# Engineering a nanobody against a DUF1922 protein

The target is a DUF1922 domain-containing protein from a Candidatus Bathyarchaeota archaeon.

Target sequence: MSFMVIQCIKCGKLFLCMKKQKTKRCPYCNALIHVYKARKIGEAETAREAKEIILKSKEAFFKRKQI

Starting nanobody, numbered sequentially along the chain: QVQLVESGGGSVQAGGSLRLSCAASGYTDSILYIAWFRQAPGKGDERVAVIITLDGSTNYADSVKGRFTISQDNAKNTVYLQMNSLKPEDTALYYCASQSILDLGTDYNNWGQGTQVTVSS

All structures here are model-generated, and all binding effects are predicted from them rather than measured.

## The CDR2 and CDR3 contact surfaces

Step 1 introduces L54M/S57A/L104V/G105S, and the variant is predicted to bind more tightly. In CDR2, Met54 inherits leucine's place against the target's helical Ile54 and Leu55, while Ala57 still rests on target Tyr28. In CDR3, Val104 keeps target Phe3, Cys17 and Met18, releases Leu16, and moves its backbone hydrogen bond from target Gln21 to Lys24. Ser105 takes over the bond to Gln21, which glycine only grazed. Elsewhere, binder Asp55 gains a hydrogen bond to target Tyr28, binder Ile101 reaches target Lys51, and binder Leu32 leaves target Leu16. The added hydrogen bonding may help, although no single substitution can be credited. This variant becomes the working design.

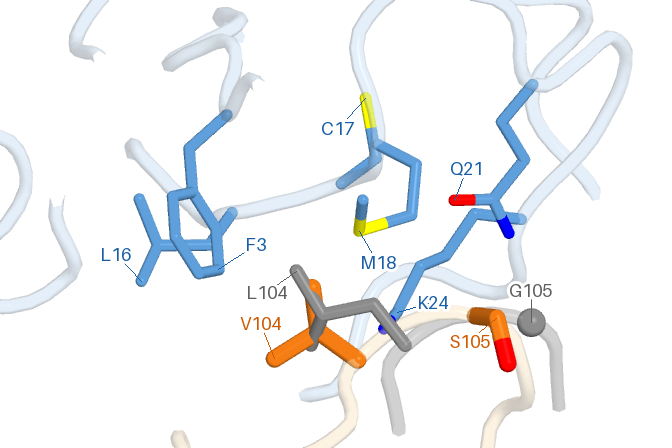
L104V/G105S near target Phe3, Met18, Gln21 and Lys24, with old side chains in gray, new ones in orange and target residues in blue. Here and below, any dashes link polar atoms that lie close in one sampled model; a bond that most other predictions lack is treated as absent in the text.

Step 2, T106S, is predicted to be neutral. Both residues bond to target Lys24 through their backbone, so threonine's methyl group appears dispensable. The working design keeps Thr106.

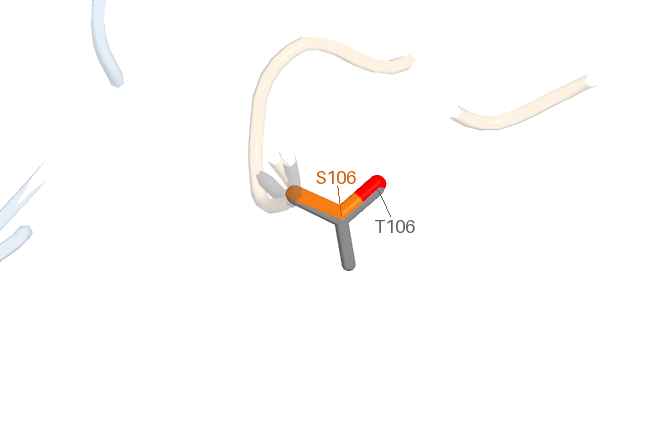
T106S, with no target residue close enough to be drawn.

With I52M/M54V/V104F/D107G in step 3, the nanobody is far less likely to bind, by the model. No reliable complex emerges, so only the old contacts can be read. Binder Ile52 lay against target Pro27 and Tyr28, Met54 against the target helix, Val104 against target Phe3, Cys17 and Met18, and Asp107 against target Arg25. Any of these may have been disrupted, and the set is dropped.

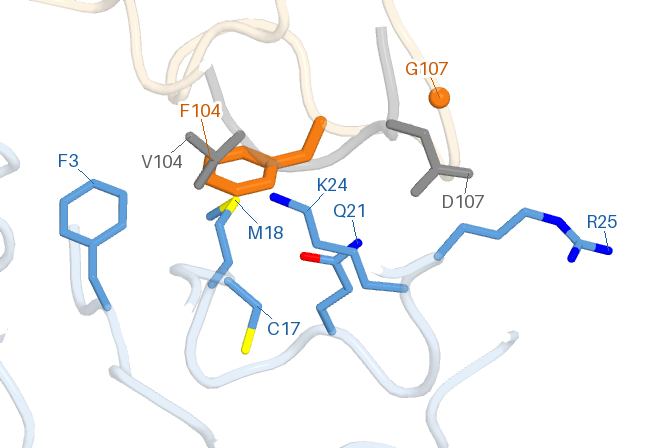
V104F/D107G near target Phe3, Met18, Lys24 and Arg25.

Step 4 combines I101L/L102D/T106S and gives a better predicted binder, which becomes the working design. Where Ile101 touched target Leu16, Ala47 and Lys51, Leu101 lies along Ala47, Arg48 and Lys51, all helical. Arginine and lysine have hydrocarbon stems that can cradle a leucine. Binder Leu32 and Met54 also reach target Lys51, while binder Val104 lets go of target Cys17 and Met18. Position 102 has no lasting contact before or after, though aspartate may suit this basic target. Ser106 keeps its bond to target Lys24 and was neutral alone, so the gain probably involves the other substitutions.

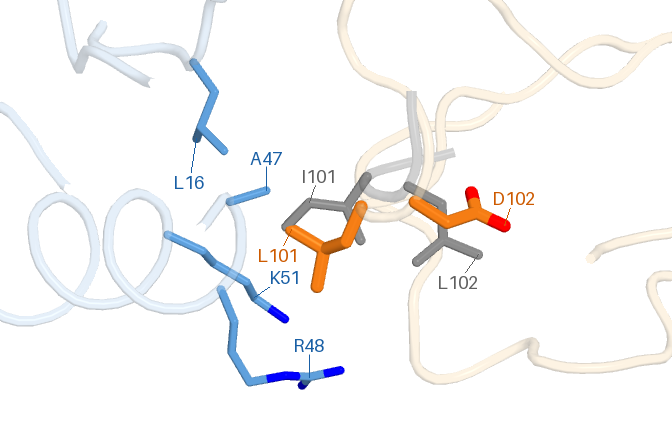
I101L/L102D near target Leu16, Ala47, Arg48 and Lys51.

## The target helix and the Gln21 loop

M54Y/L101V/V104Y, in step 5, is predicted to be strongly deleterious. Binder Tyr54 misses target Leu55, and the shorter Val101 retains only target Ala47. Tyr104 spreads over target Phe3, Leu16, Cys17 and Met18, but binder positions 99, 104 and 106 lose their hydrogen bonds to target Lys24, and Ser105 loses its bond to target Gln21. A new bond from binder Tyr33 to Lys24 apparently cannot compensate. Added bulk may be displacing CDR3, and the working design stands.

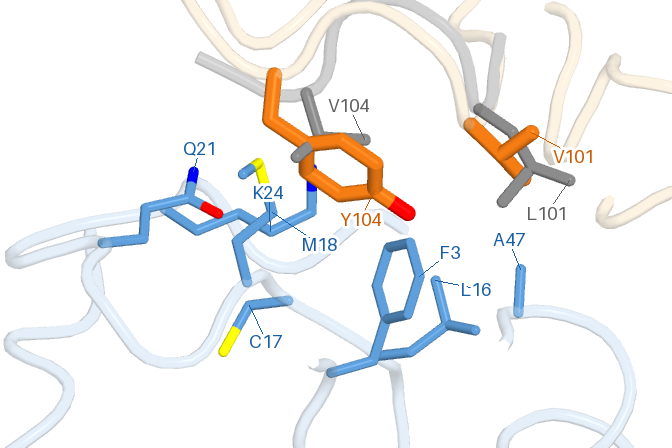
V104Y/L101V near target Phe3, Met18, Lys24 and Ala47, with the old binder laid onto the new pose.

Step 6 makes M54I alone, and the nanobody is predicted to bind more weakly. Isoleucine meets the same target residues as methionine, Lys51, Ile54 and Leu55, so the contacts do not explain the difference. A side chain branched at its beta carbon may fit the helix less comfortably than a flexible, unbranched one. Met54 stays.

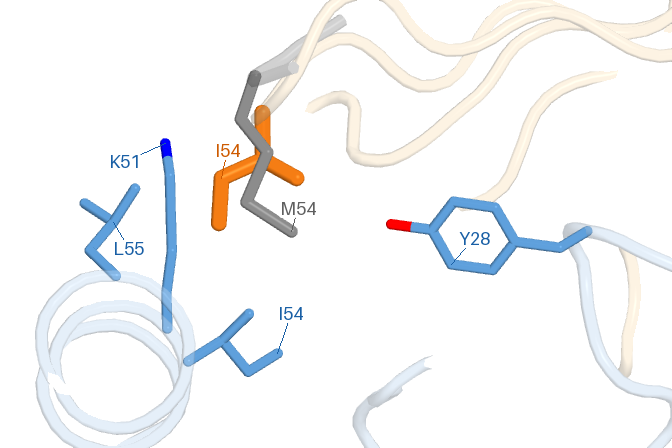
M54I near target Tyr28, Lys51, Ile54 and Leu55.

A poorer predicted binder results from S105V in step 7. Valine preserves the backbone bond to target Gln21 and adds contact with target Met18, while binder Val104 regains target Cys17 and Met18. However, binder Ser106 loses its bond to target Lys24. The extra hydrophobic contact seems to come at the expense of the loop's alignment, and Ser105 is retained.

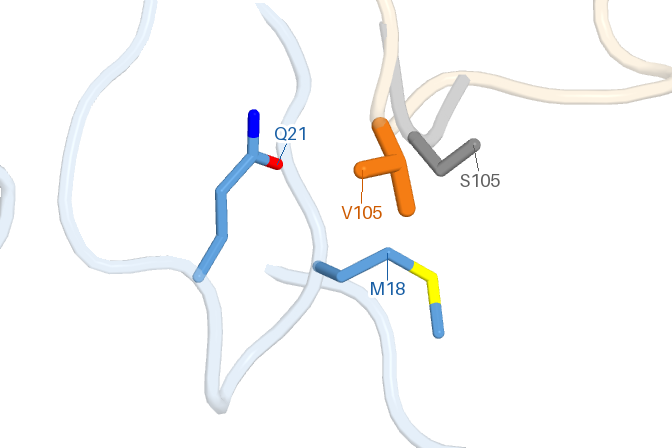
S105V beside target Met18 and Gln21.

## In and around the polar contacts of CDR3

Step 8 introduces I52L/Q99F/S105R/D107N, which is much less likely to bind, by the model, and is set aside. The model cannot place this variant with confidence. Phenylalanine cannot reproduce the hydrogen bond from binder Gln99 to target Lys24, and Leu52 alters the shape offered to target Pro27 and Tyr28. Arg105 and Asn107 make CDR3 more positive near target Lys24 and Arg25. Repulsion is plausible, but the effects cannot be separated.

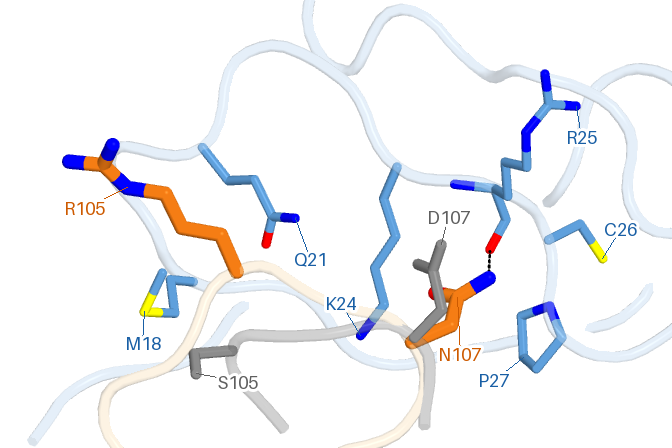
D107N/S105R near target Gln21, Lys24 and Arg25.

In step 9, T53F is predicted to be beneficial and joins the working design. Neither threonine nor phenylalanine touches the target consistently, so the contacts offer no explanation. The ring might help hold CDR2 in shape between binder Ile52 and Met54.

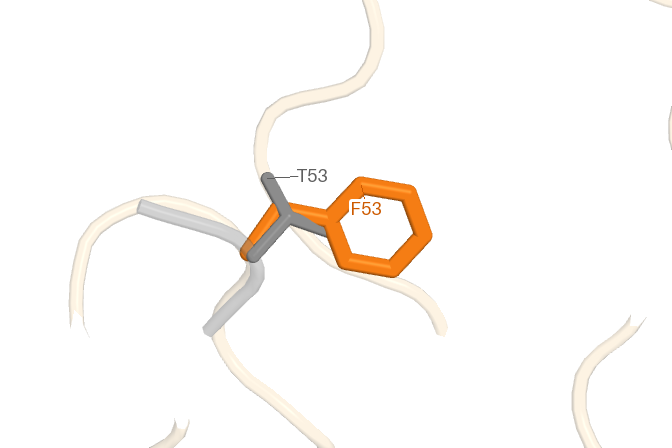
T53F, with no target residue near enough to be shown.

The step 10 variant, L32Y/Y33F/V104Q/S105D, is predicted to bind more weakly. In CDR1, Tyr32 leaves target Lys51 for Leu16 and Pro27, bonding to the Leu16 backbone, while Phe33 stays on Pro27. In CDR3, Gln104 touches target Phe3, Leu16 and Met18 and hydrogen-bonds to Lys24. Asp105 trades the bond to target Gln21 for a salt bridge with Lys20. Meanwhile, binder Leu101 loses target Ala47 and Arg48, and binder Ser106 loses target Lys24. These losses appear to outweigh the new interactions, and nothing is carried forward.

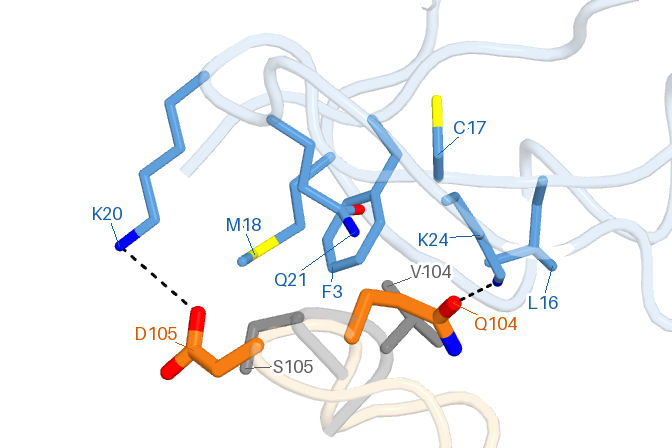
V104Q/S105D near target Phe3, Met18, Lys20 and Lys24.

For D55P/L101V/D107E in step 11, the predicted effect is severely deleterious. No dependable pose is found. Proline cannot replace binder Asp55's salt bridge with target Lys58 or its side-chain hydrogen bonding near target Tyr28. Val101 has less reach toward the helix, and Glu107 preserves the charge but lengthens the side chain at target Arg25. Responsibility is unresolved, and the working design is unchanged.

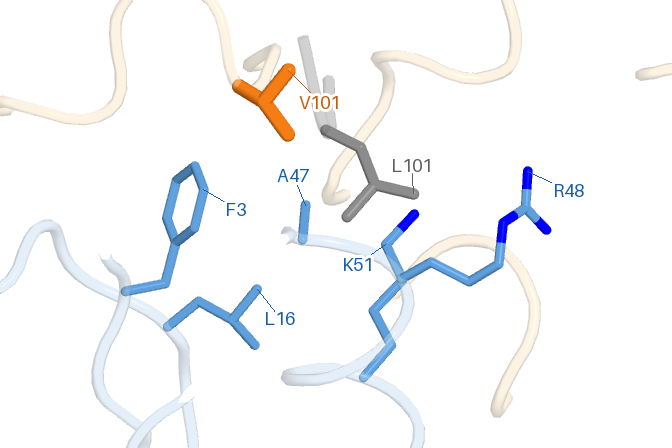
L101V near target Ala47, Arg48 and Lys51.

Step 12 isolates D107G and yields a far poorer predicted binder. Asp107 both lies against target Arg25 and hydrogen-bonds to its backbone, whereas glycine makes no stable contact. The neighboring bond from binder Ser106 to target Lys24 also disappears. Asp107 therefore seems to anchor this stretch of CDR3, and it is kept. Its removal could account for much of the result in step 3.

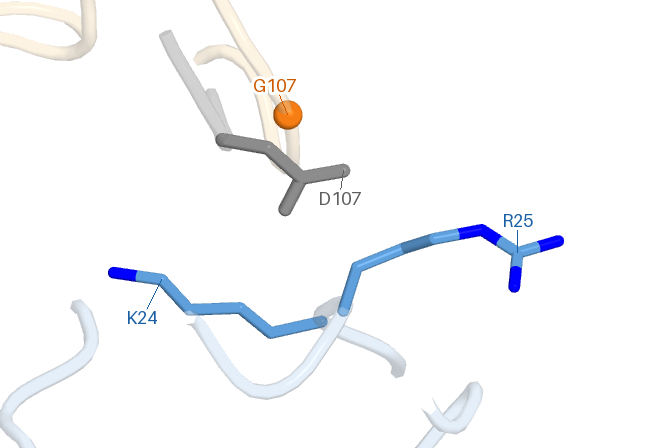
D107G beside target Lys24 and Arg25.

With S106G in step 13, the nanobody is more likely to bind, by the model. Gly106 keeps the backbone bond to target Lys24 and takes over the bond to target Gln21 from binder Ser105. Threonine and serine behaved alike here, which suggests that the benefit comes from removing the side chain altogether, freeing the backbone to turn toward both partners. Gly106 enters the working design.

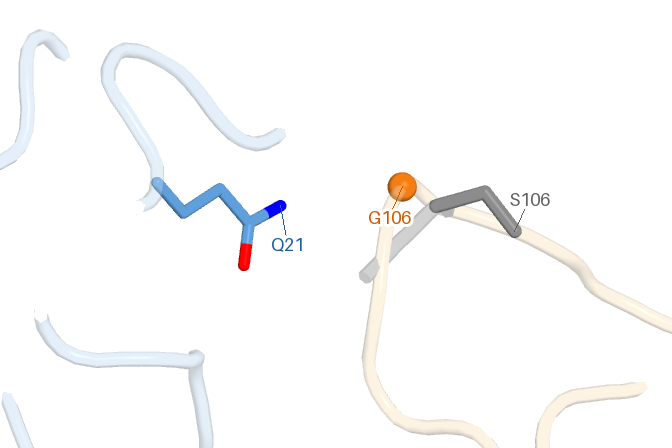
S106G beside target Gln21.

## The Tyr28 loop and its surroundings

Step 14, L32I/D55I/S105T/D107S, is predicted to bind far more weakly and is discarded. Its position on the target is uncertain. Binder Leu32 and Ser105 were only brushing the target, whereas Asp55 held target Tyr28 and Lys58, and Asp107 held target Arg25. Removing both carboxylates is the likelier cause, although all the substitutions remain suspects.

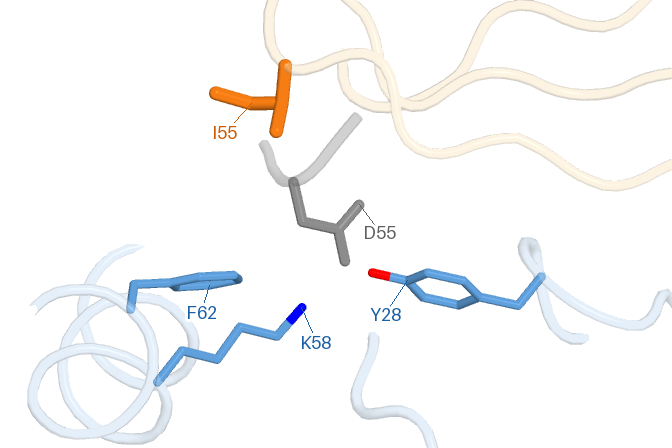
D55I near target Tyr28 and Lys58, with the variant laid onto the earlier design's pose.

N59A/L101D/S105M, in step 15, is predicted to be deleterious. Binder Asn59 lay against target Tyr28 and bonded to its backbone, but alanine scarcely reaches it. Asp101 keeps target Ala47 and forms a salt bridge with Lys51, giving up leucine's packing along Arg48 and Lys51. Met105 gains target Met18, Lys20 and Gln21, and binder Val104 regains Met18. An exposed salt bridge and peripheral packing may be poor compensation for what is lost. The working design stays.

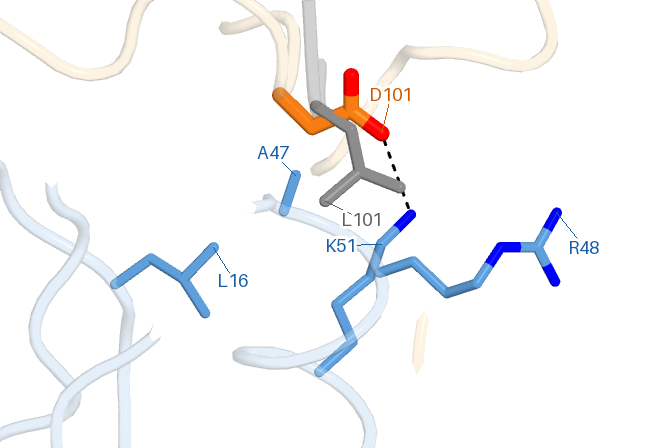
L101D near target Ala47, Arg48 and Lys51.

Step 16 brings I52R/G106A/D107S, a much poorer predicted binder that is not adopted. Without a trustworthy pose, the reasons are conjectural. Arg52 puts a charge where isoleucine covered target Pro27 and Tyr28, Ala106 restricts the backbone that bonded to target Gln21 and Lys24, and Ser107 removes the carboxylate at target Arg25.

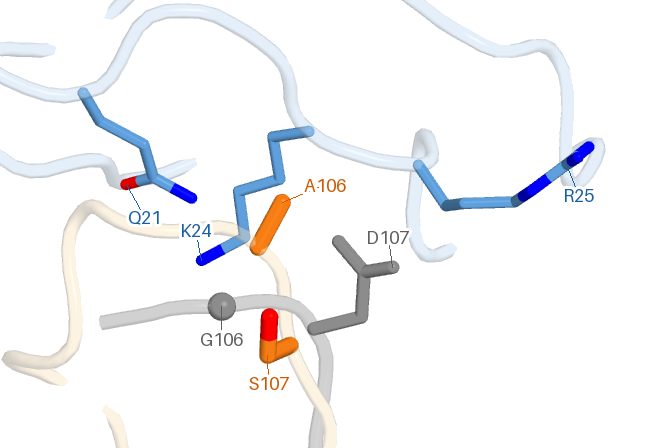
G106A/D107S near target Gln21, Lys24 and Arg25, with the variant laid onto the earlier design's pose.

After Y33W/I52V/Q99W in step 17, binding is far less likely, by the model. No convincing arrangement is found. Binder Tyr33 and Ile52 both contacted target Pro27, and these substitutions enlarge one while shrinking the other. Trp99 replaces the amide that bonded to target Lys24 with a bulky ring. Crowding is possible, and the existing residues are kept.

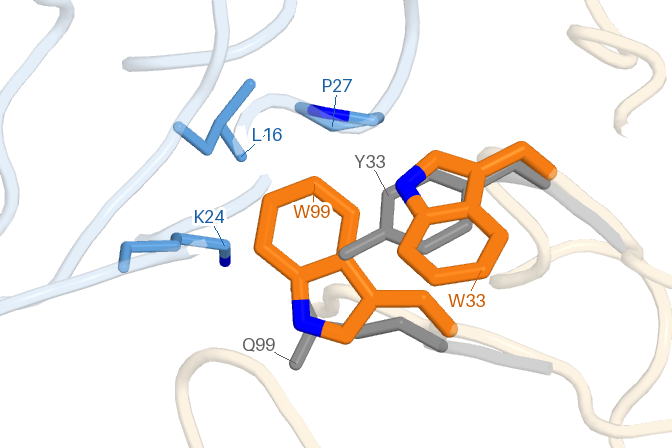
Y33W/Q99W near target Leu16, Lys24 and Pro27, with the variant laid onto the earlier design's pose.

## The helix face and the CDR3 tip

Step 18 makes M54V alone, which is predicted to bind much more weakly. Valine still touches target Lys51, Ile54 and Leu55, but binder Leu101 loses target Arg48 and Lys51. Together with the milder penalty for isoleucine, this suggests that beta branching is unfavorable and shortening adds to the cost, perhaps by changing how the helix meets both loops. Met54 remains.

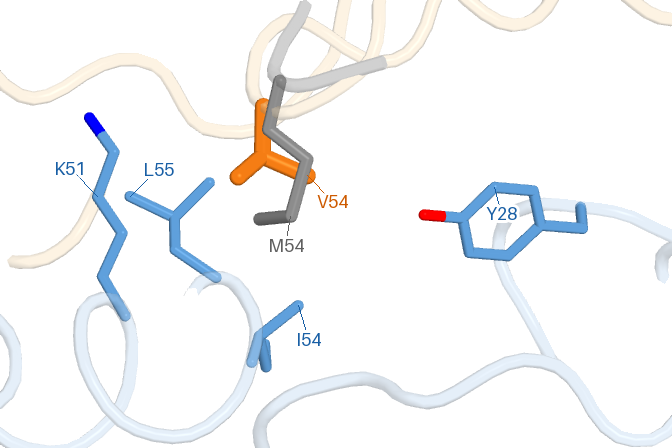
M54V near target Tyr28, Lys51, Ile54 and Leu55.

In step 19, F53S/Q99V/V104L/G106T is predicted to be strongly deleterious, and it is rejected. The model settles on no reliable complex. The set removes binder Phe53 and Gly106, each favorable when introduced alone, along with Gln99's bond to target Lys24. Leu104 also adds bulk beside target Phe3. Leu104 and Thr106 both occurred in the starting complex, so neither is inherently incompatible with the interface.

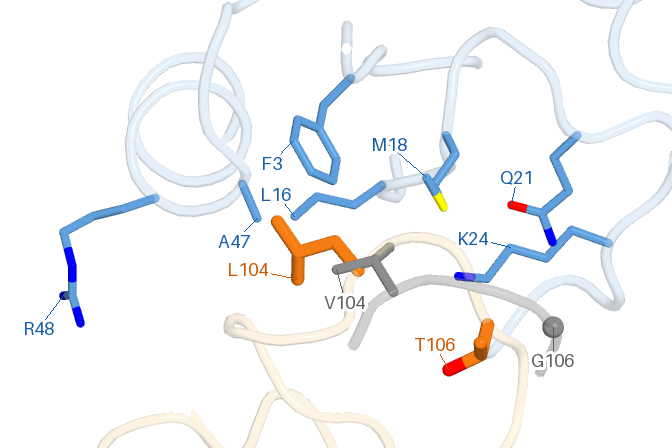
V104L/G106T near target Phe3, Gln21 and Lys24, with the variant laid onto the earlier design's pose.

## What the target favors

The best design is the one from step 13. It carries T53F/L54M/S57A/I101L/L102D/L104V/G105S/T106G, has a confidently modelled interface, and is a far better predicted binder than the starting nanobody.

Final sequence: QVQLVESGGGSVQAGGSLRLSCAASGYTDSILYIAWFRQAPGKGDERVAVIIFMDGATNYADSVKGRFTISQDNAKNTVYLQMNSLKPEDTALYYCASQSLDDVSGDYNNWGQGTQVTVSS

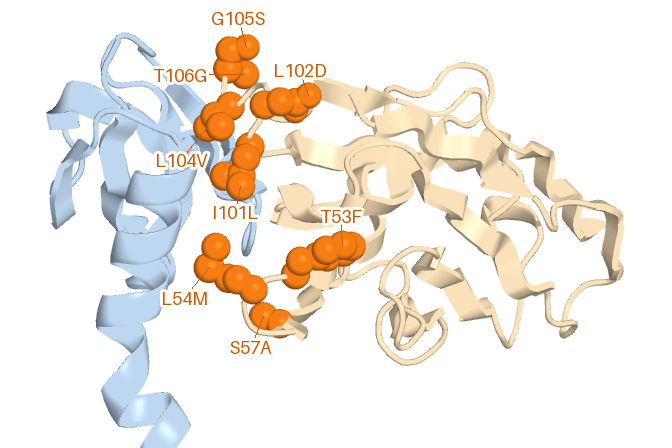
The final complex, with the target in pale blue, the binder in pale orange and side chains that differ from the start as orange spheres.

Along target Gln21, Lys24 and Arg25, the predictions favor a closely fitted CDR3 with Asp107 as its anchor and glycine at position 106. Both preferences rest on single substitutions. Binder Gln99 and the Val104 backbone also hold target Lys24, although neither position was varied alone.

Against the target helix, the predictions favor hydrophobic side chains with reach: binder Met54 on target Lys51, Ile54 and Leu55, and, less certainly, binder Leu101 on target Ala47, Arg48 and Lys51. Binder Phe53 is also favored, apparently indirectly.

The target's Pro27 and Tyr28 loop is enclosed by binder Tyr33, Ile52 and Ala57, with hydrogen bonds from Asn59, Asp55 and framework Arg47. Asp55 also pairs with target Lys58. Preserving this mixture of nonpolar and polar partners looks prudent, though their individual contributions are untested.

The predictions disfavor beta-branched residues at binder position 54, valine at 105 and the loss of Asp107. They also disfavor variants that gain packing around target Met18 or a new salt bridge while surrendering established hydrogen bonds or contact with the helix.